The binder in this study covers a mostly helical surface of acyl carrier protein from Alteromonadales. Methionine and isoleucine side chains give the patch a greasy middle, while hydroxyl groups, acidic residues and the exposed backbone of a loop offer hydrogen bonds around it. The binder is a 126-residue nanobody that reaches this surface mainly through its CDR2 and CDR3 loops.

Target sequence: MPAQQTLIEAFAVALEIEPQEVVDSLTYSEHPKWDSTAHMILVAQLEADFDVMFEIDDIIDMSSVKKAKEILTKYQPSLSFDG

Starting nanobody: QVQLVESGGGLVQAGGSLRLSCAVSGRTDSVSLAGWFRQAPGKEREFVATILWSADLTLYADSVKGRFTISRDTAKNMVFLQMNSLKIEDTALYYCAVSLSRRVALSKILENFAYWGQGTQVTVSS

The predicted pose of the binder on its target:
Amino acid sequence: MPAQQTLIEAFAVALEIEPQEVVDSLTYSEHPKWDSTAHMILVAQLEADFDVMFEIDDIIDMSSVKKAKEILTKYQPSLSFDG
Amino acid sequence: QVQLVESGGGLVQAGGSLRLSCAVSGRTDSVSLAGWFRQAPGKEREFVATILWSADLTLYADSVKGRFTISRDTAKNMVFLQMNSLKIEDTALYYCAVSLSRRVALSKILENFAYWGQGTQVTVSS
């Protein structure tokens, strides 16, 4: 499964939103379903889907879909979110 | 290096409320994650709630969502569990725990915690 699709599905499931809402500009502060608990569920889902363990600062800094892609690429530099 | 002391347990009627407290001492500047767990007789220790220490980000077990609230006071090095709408099945020994690790495994939450209190008993009666 492409990394883009894996990421979109993780966000959609964790935040309980439609996949179409998962765009780079989606942010924690602006979406009412992206609350504290949804954030922690999202991080757990991304850990499982991408087989990573995040540092605390990265969990806190993951404030948008775009930032999530940047953080994941830090842990797996070969990732491509182009499709 | 870190000590945890729980308090606030006791006997309460079903539908009632209790507030558990956990005092954290020692190397408190390194705490990354705090949590509450519980163990009923004859059962495995189970996750109840966790909170990231430096950010107010929380996660709950499905069985307690909407009824329990974890919080912390970073200035006083305290962790709390507010338990509302208590049920007989909430009867257990409740443990406070912390992690000092800079990396966390939220998909395997129990594995994060190296430091544990002795526990405080919560008994819910009909």

Residues are numbered sequentially along each chain, without an antibody numbering scheme. At the start, the nanobody's CDR2 leucines L52, L57 and L59 gather around target M40, while CDR3 runs along the backbone of target F54 and I56 and hydrogen-bonds to target E47.

Every structure and binding effect here is a computer prediction, and none is measured. Each candidate is made from the best design so far, called the template, and compared with it.

## Candidate 1: two CDR2 leucines

Q: Is L52→I with L57→A expected to enhance or reduce affinity?

A: It is expected to reduce it sharply. I52 keeps the leucine's contacts with target M40, I56 and I59. L57, however, lies against target S36, H39 and M40, and alanine reaches only M40. That lost coverage is a plausible cause, though the changes are not tested separately. The starting design remains the template.

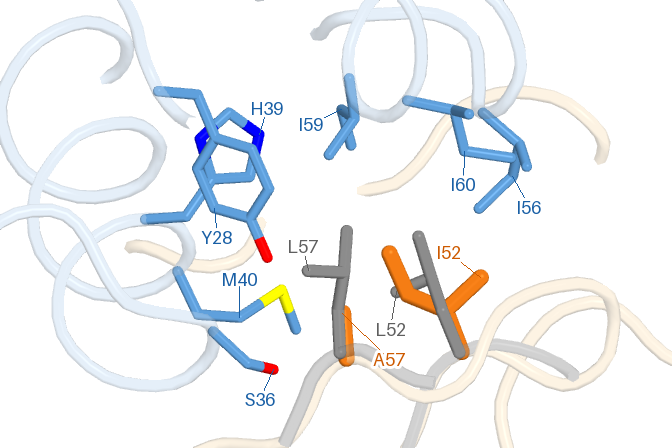
L52→I and L57→A, with old side chains in gray, new ones in orange, and target residues including S36, H39, M40 and I56 in blue. Only one of the repeated predictions is pictured each time, with dashes for its possible hydrogen bonds; the description keeps to bonds found in a majority of the models.

## Candidate 2: positions 59 and 103

Q: Does L59→F with R103→M weaken the predicted interaction?

A: Yes, it weakens it greatly. In the template, L59 touches target M40, while R103 lies along target M53, F54 and E55, bonding to the M53 backbone and forming a salt bridge with E55. Methionine cannot supply that charge, and phenylalanine needs more room than leucine. Either could matter, but the variant cannot be placed reliably on the target.

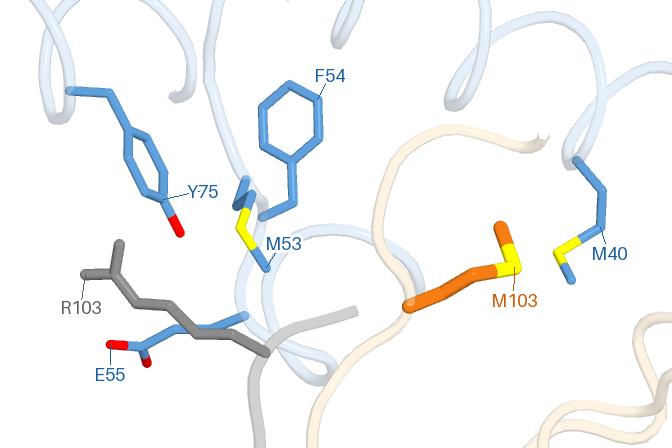
R103→M, laid onto the earlier design's pose, near target M53, F54, E55 and Y75.

## Candidate 3: position 102

Q: What binding outcome is expected for R102→F relative to the template?

A: Binding is likely much impaired. R102 makes a backbone-to-backbone hydrogen bond with target I56, which phenylalanine could in principle keep. With no dependable model of the new complex, the cause stays open. One possibility is that a positive side chain suits the neighbourhood of the target's acidic E55 and D57.

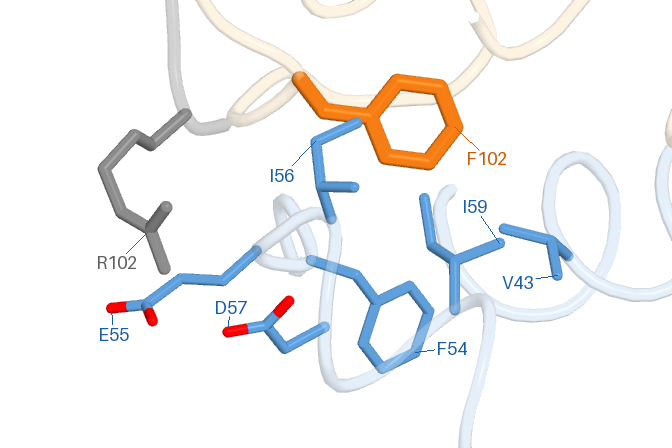
R102→F, superimposed on the earlier design's pose, with target F54, E55, I56 and D57.

## Candidate 4: positions 58 and 103

Q: Is T58→A with R103→Y a predicted improvement over the template?

A: No, it is predicted to be a long step backward. T58 bonds to target S36 and T37 through its backbone, and to S36 through its hydroxyl. Alanine removes that hydroxyl, while tyrosine at 103 removes the charge that pairs with target E55. The new arrangement is uncertain. Both replacements of R103 fare badly, but each comes with another change, so neither isolates the arginine.

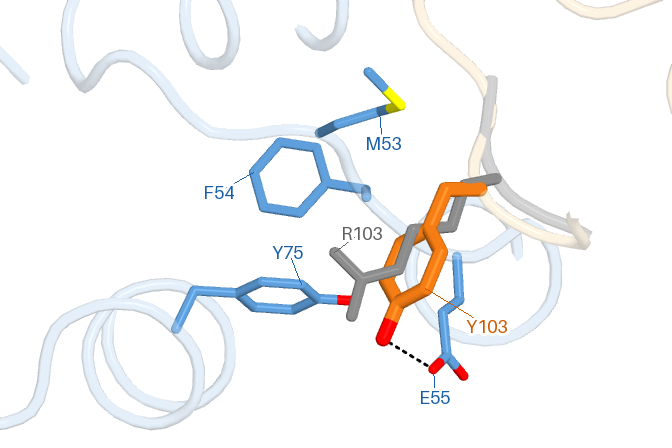
R103→Y beside target M53, F54, E55 and Y75.

## Candidate 5: positions 57 and 101

Q: What is the verdict on L57→H with S101→A?

A: Unfavourable; predicted binding falls steeply. In the template, S101 only grazes target I56, whereas L57 rests against target S36, H39 and M40. A polar ring may be a poor substitute for leucine there. That remains an inference, since the changes come together and the variant has no well-defined binding position.

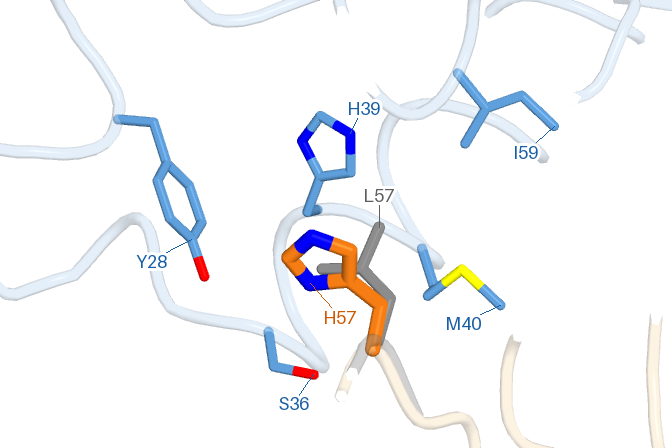
L57→H, laid onto the earlier design's pose, among target Y28, S36, H39 and M40.

## Candidate 6: proline at 105

Q: Is A105→P expected to raise or lower affinity?

A: It is expected to lower it a great deal. A105 makes only glancing contact with target E47 and M53, but its neighbours V104 and L106 both bond to the target through their backbones. Proline restricts backbone geometry and has no amide hydrogen, so it may distort this stretch. The modelled complex is too uncertain to confirm that.

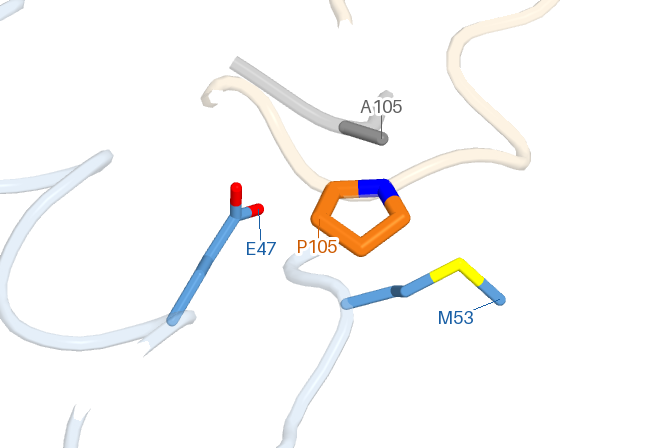
A105→P next to target E47 and M53.

## Candidate 7: positions 54 and 102

Q: Does S54→P with R102→G weaken the modelled interaction?

A: Yes, severely. S54 brushes target I56 and I60, and P54 settles against I60, while G102 retains the backbone bond to target I56. Elsewhere, binder S32 loses contact with target I56, and binder D56 loses its backbone bond to target S36. Stiffening one loop and loosening another may shift the fit beyond the changed positions.

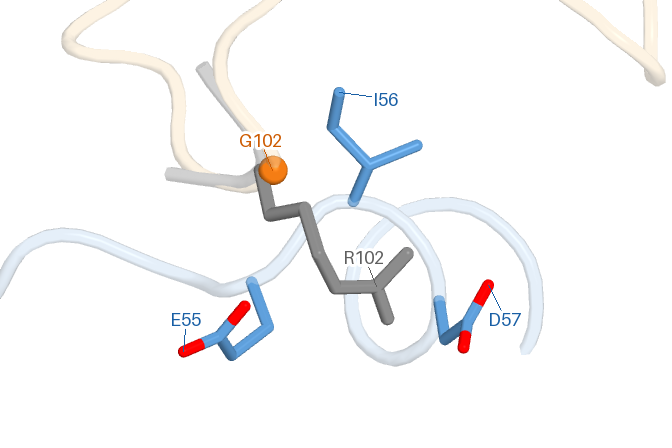
R102→G alongside target E55, I56 and D57.

## Candidate 8: tryptophan at 57

Q: How is L57→W expected to bind relative to the template?

A: Likely far less well. Tryptophan keeps the leucine's contacts with target S36, H39 and M40 and extends to Y28, I59 and I60. Yet binder L52 loses target M40 and I59, and binder D56 loses its bond to target S36. The large ring appears to gain its contacts at its neighbours' expense.

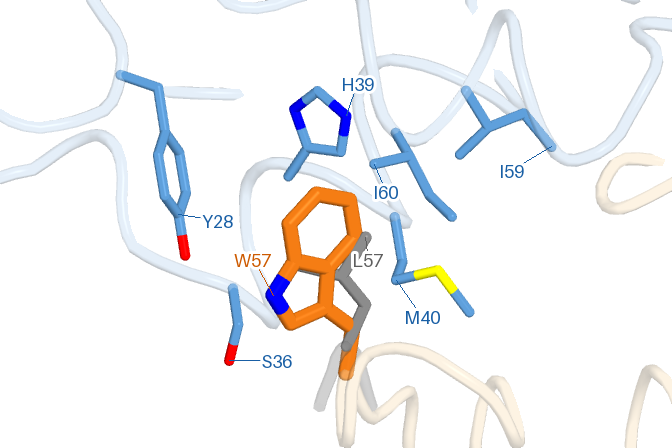
L57→W amid target Y28, S36, H39, M40, I59 and I60.

## Candidate 9: serine at 105

Q: Is the A105→S variant an improvement in predicted binding?

A: Yes, it is a predicted improvement. Where alanine only skims target E47 and M53, serine forms a hydrogen bond with E47. Its hydroxyl adds little bulk and suits a carboxylate already held by binder L106 and S107, which probably explains the gain. A105→S is carried forward in the new template.

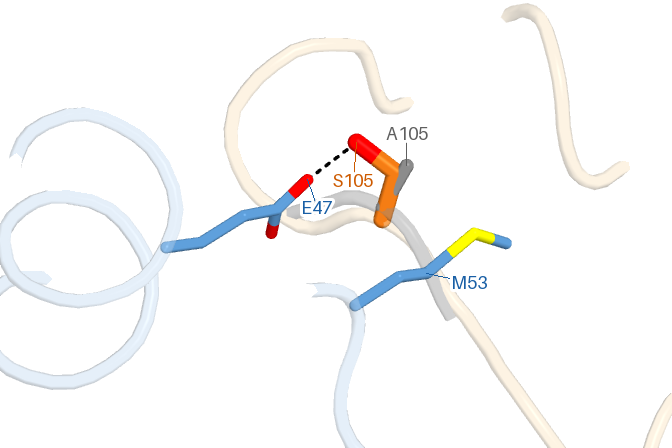
A105→S next to target E47 and M53.

## Candidate 10: positions 57 and 106

Q: What verdict does L57→F with L106→G receive?

A: Unfavourable; computed binding drops heavily. In the template, L106 nestles against target M40, V43 and A44, and glycine removes that side chain entirely. Phenylalanine meanwhile puts a rigid ring where L57 meets target S36, H39 and M40. Both could spoil the fit around M40, though the variant yields no trustworthy structure to check.

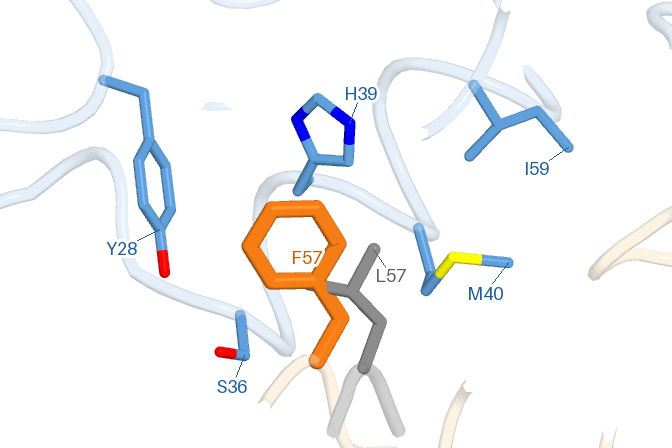
L57→F with target Y28, S36, H39, M40 and I59.

## Candidate 11: positions 29 and 52

Q: Is D29→S with L52→I expected to enhance or reduce affinity?

A: It is expected to enhance it. In the current template, L52 touches target M40 and I56, and isoleucine also reaches I59 and I60, so its branching may fit this hydrophobic patch better. Position 29, in CDR1, has no lasting target contact before or after, although removing a negative charge could help against an acidic protein.

The credit cannot be divided, and both changes join S105 in the template. Since I52 is accommodated here, L57→A looks the likelier source of trouble in candidate 1.

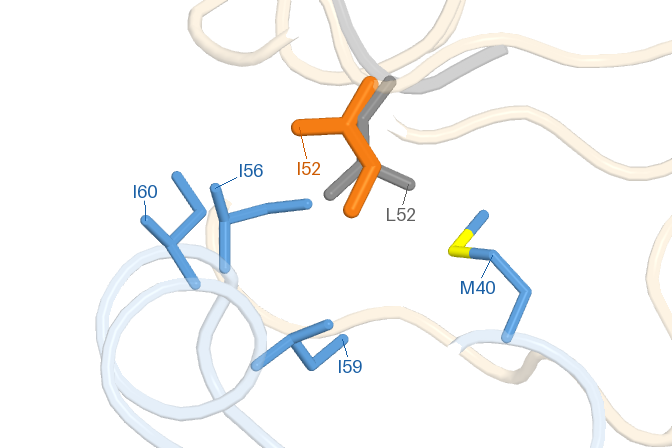
L52→I facing target M40, I56, I59 and I60.

## Candidate 12: position 104

Q: Does V104→Y weaken the predicted interaction?

A: Yes, by a wide margin. V104 pairs its backbone with that of target F54 and leans on target I56. Tyrosine gives up both and touches target M40 and I59 instead. Binder S32, T58 and L59 also lose their respective contacts with target I56, T37 and I41. The ring seems too large to fit while the backbones stay paired.

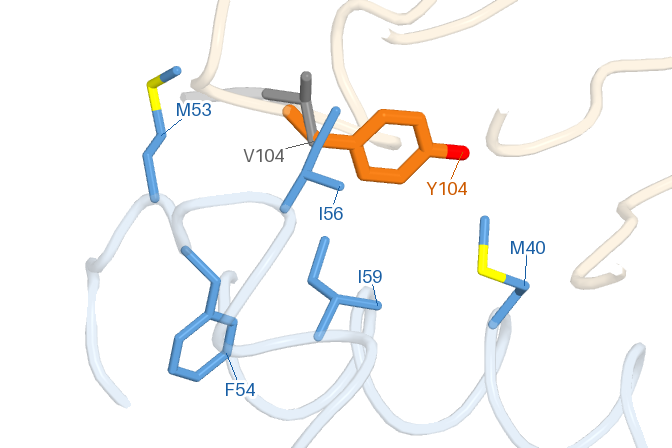
V104→Y among target M40, M53, F54, I56 and I59.

## Candidate 13: position 101

Q: What is the expected binding outcome of S101→D?

A: Likely comparable to the template. Serine has only a marginal contact with target I56, and aspartate has no persistent one. Binder T58 loses its backbone bond to target T37 at no evident cost. Position 101 appears peripheral enough to tolerate a charge, but the change is not kept.

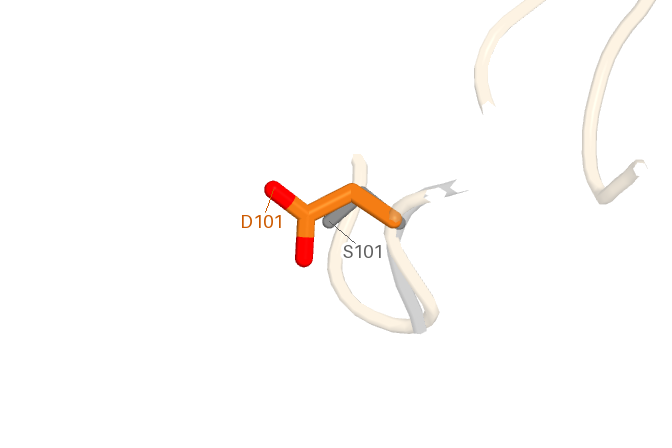
S101→D, with no target residue close enough to be drawn.

## Candidate 14: positions 105 and 106

Q: Is S105→G with L106→N predicted to improve on the template?

A: No, the prediction is a major step backward. Glycine removes the hydroxyl that bonds to target E47, and asparagine puts a polar amide where leucine meets target M40, V43 and A44. The variant's placement is unresolved. As in candidate 10, the result fits a need for a hydrophobic residue at 106 without isolating it.

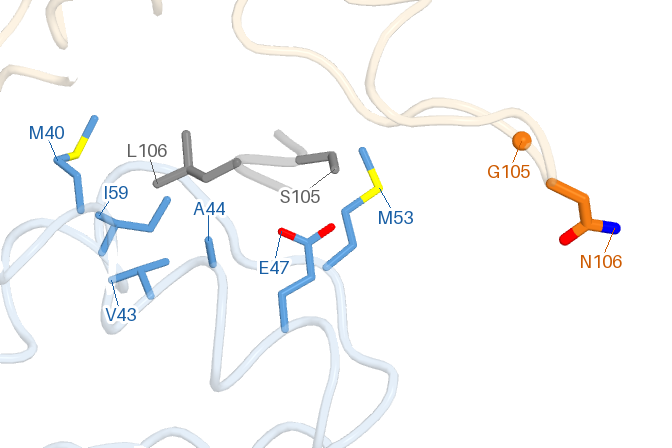
S105→G and L106→N, laid onto the earlier design's pose, near target M40, V43, A44 and E47.

## Candidate 15: position 107

Q: What is the verdict on S107→N?

A: Favourable; predicted binding goes up. Serine bonds to target E47 through both backbone and side chain. Asparagine keeps a side-chain bond to E47, adds one to the backbone of target A44, and rests against both residues. The longer amide's reach apparently outweighs the losses, which include binder L59's contact with target I41, and binder R103's packing against target M53 and salt bridge with E55. N107 enters the template.

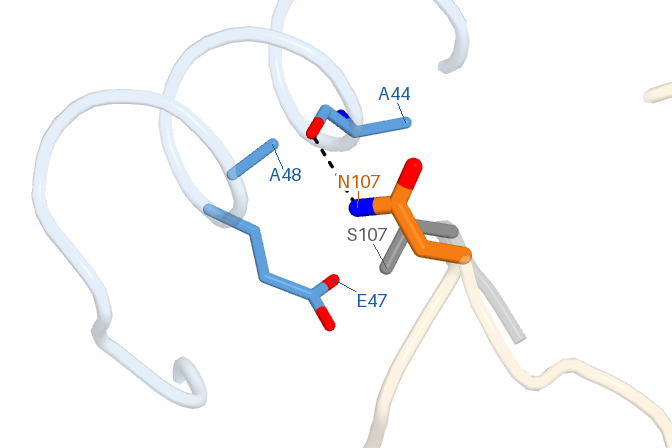
S107→N beside target A44, E47 and A48.

## Candidate 16: asparagine at 57

Q: Is L57→N expected to strengthen or reduce affinity?

A: It is expected to reduce it drastically. In this template, L57 contacts target S36, H39, M40 and I60. Asparagine is close to leucine in size but polar, which suggests that hydrophobic character matters here as well as bulk. The variant's own contacts cannot be read with confidence.

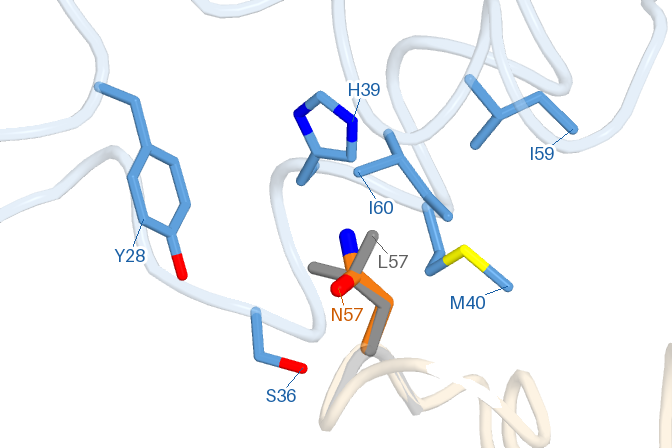
L57→N, superimposed on the earlier design's pose, with target S36, H39, M40 and I60.

## Candidate 17: position 58

Q: Does T58→I weaken the modelled interaction?

A: No, it is essentially unaffected. Isoleucine loses the hydroxyl bond to target S36 but keeps the backbone bond, and binder R103 regains its salt bridge with target E55. The hydroxyl may be dispensable, or the loss and gain may cancel. The template keeps T58.

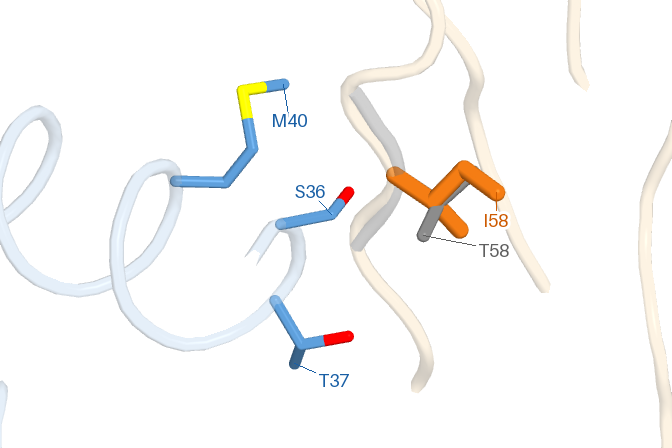
T58→I near target S36, T37 and M40.

## The resulting design

The best design overall is candidate 15, which carries D29→S, L52→I, A105→S and S107→N. It is predicted to bind far better than the starting nanobody, and its interface is modelled with confidence.

Final nanobody: QVQLVESGGGLVQAGGSLRLSCAVSGRTSSVSLAGWFRQAPGKEREFVATIIWSADLTLYADSVKGRFTISRDTAKNMVFLQMNSLKIEDTALYYCAVSLSRRVSLNKILENFAYWGQGTQVTVSS

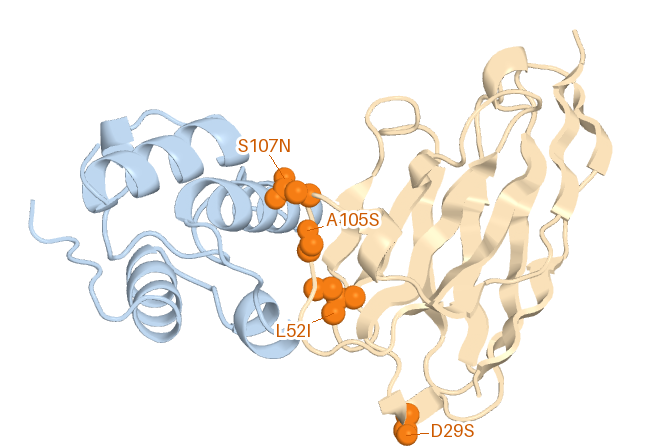
The whole final complex, with the target in pale blue, the binder in pale orange, and side chains that differ from the start as orange spheres.

## What this target wants

The predictions favour medium-sized aliphatic side chains over the target's hydrophobic centre. Binder I52, L57, L59 and L106 surround target M40, and binder V104 sits against target I56. The evidence is fullest at position 57, where every design with a smaller, more polar or aromatic residue fares far worse, although only tryptophan and asparagine are tested alone.

Around target E47, the predictions favour compact, neutral hydrogen-bond donors: serine at binder position 105 and asparagine at 107, which also reaches the target's A44 backbone. Backbone bonds hold the other edges, from binder R102 and V104 to target I56 and F54, and from binder D56 and T58 to target S36. Arginine remains the preferred choice at 102 and, less certainly, at 103, whose salt bridge is absent from the best design. Binder positions 58 and 101 show some latitude.

The changes to avoid, by these predictions, are bulky rings at binder positions 57, 102 and 104, a polar residue at 57, proline at 105, and probably any loss of hydrophobic bulk at 106. A new side chain is best judged by what its neighbours keep as well as by what it touches itself.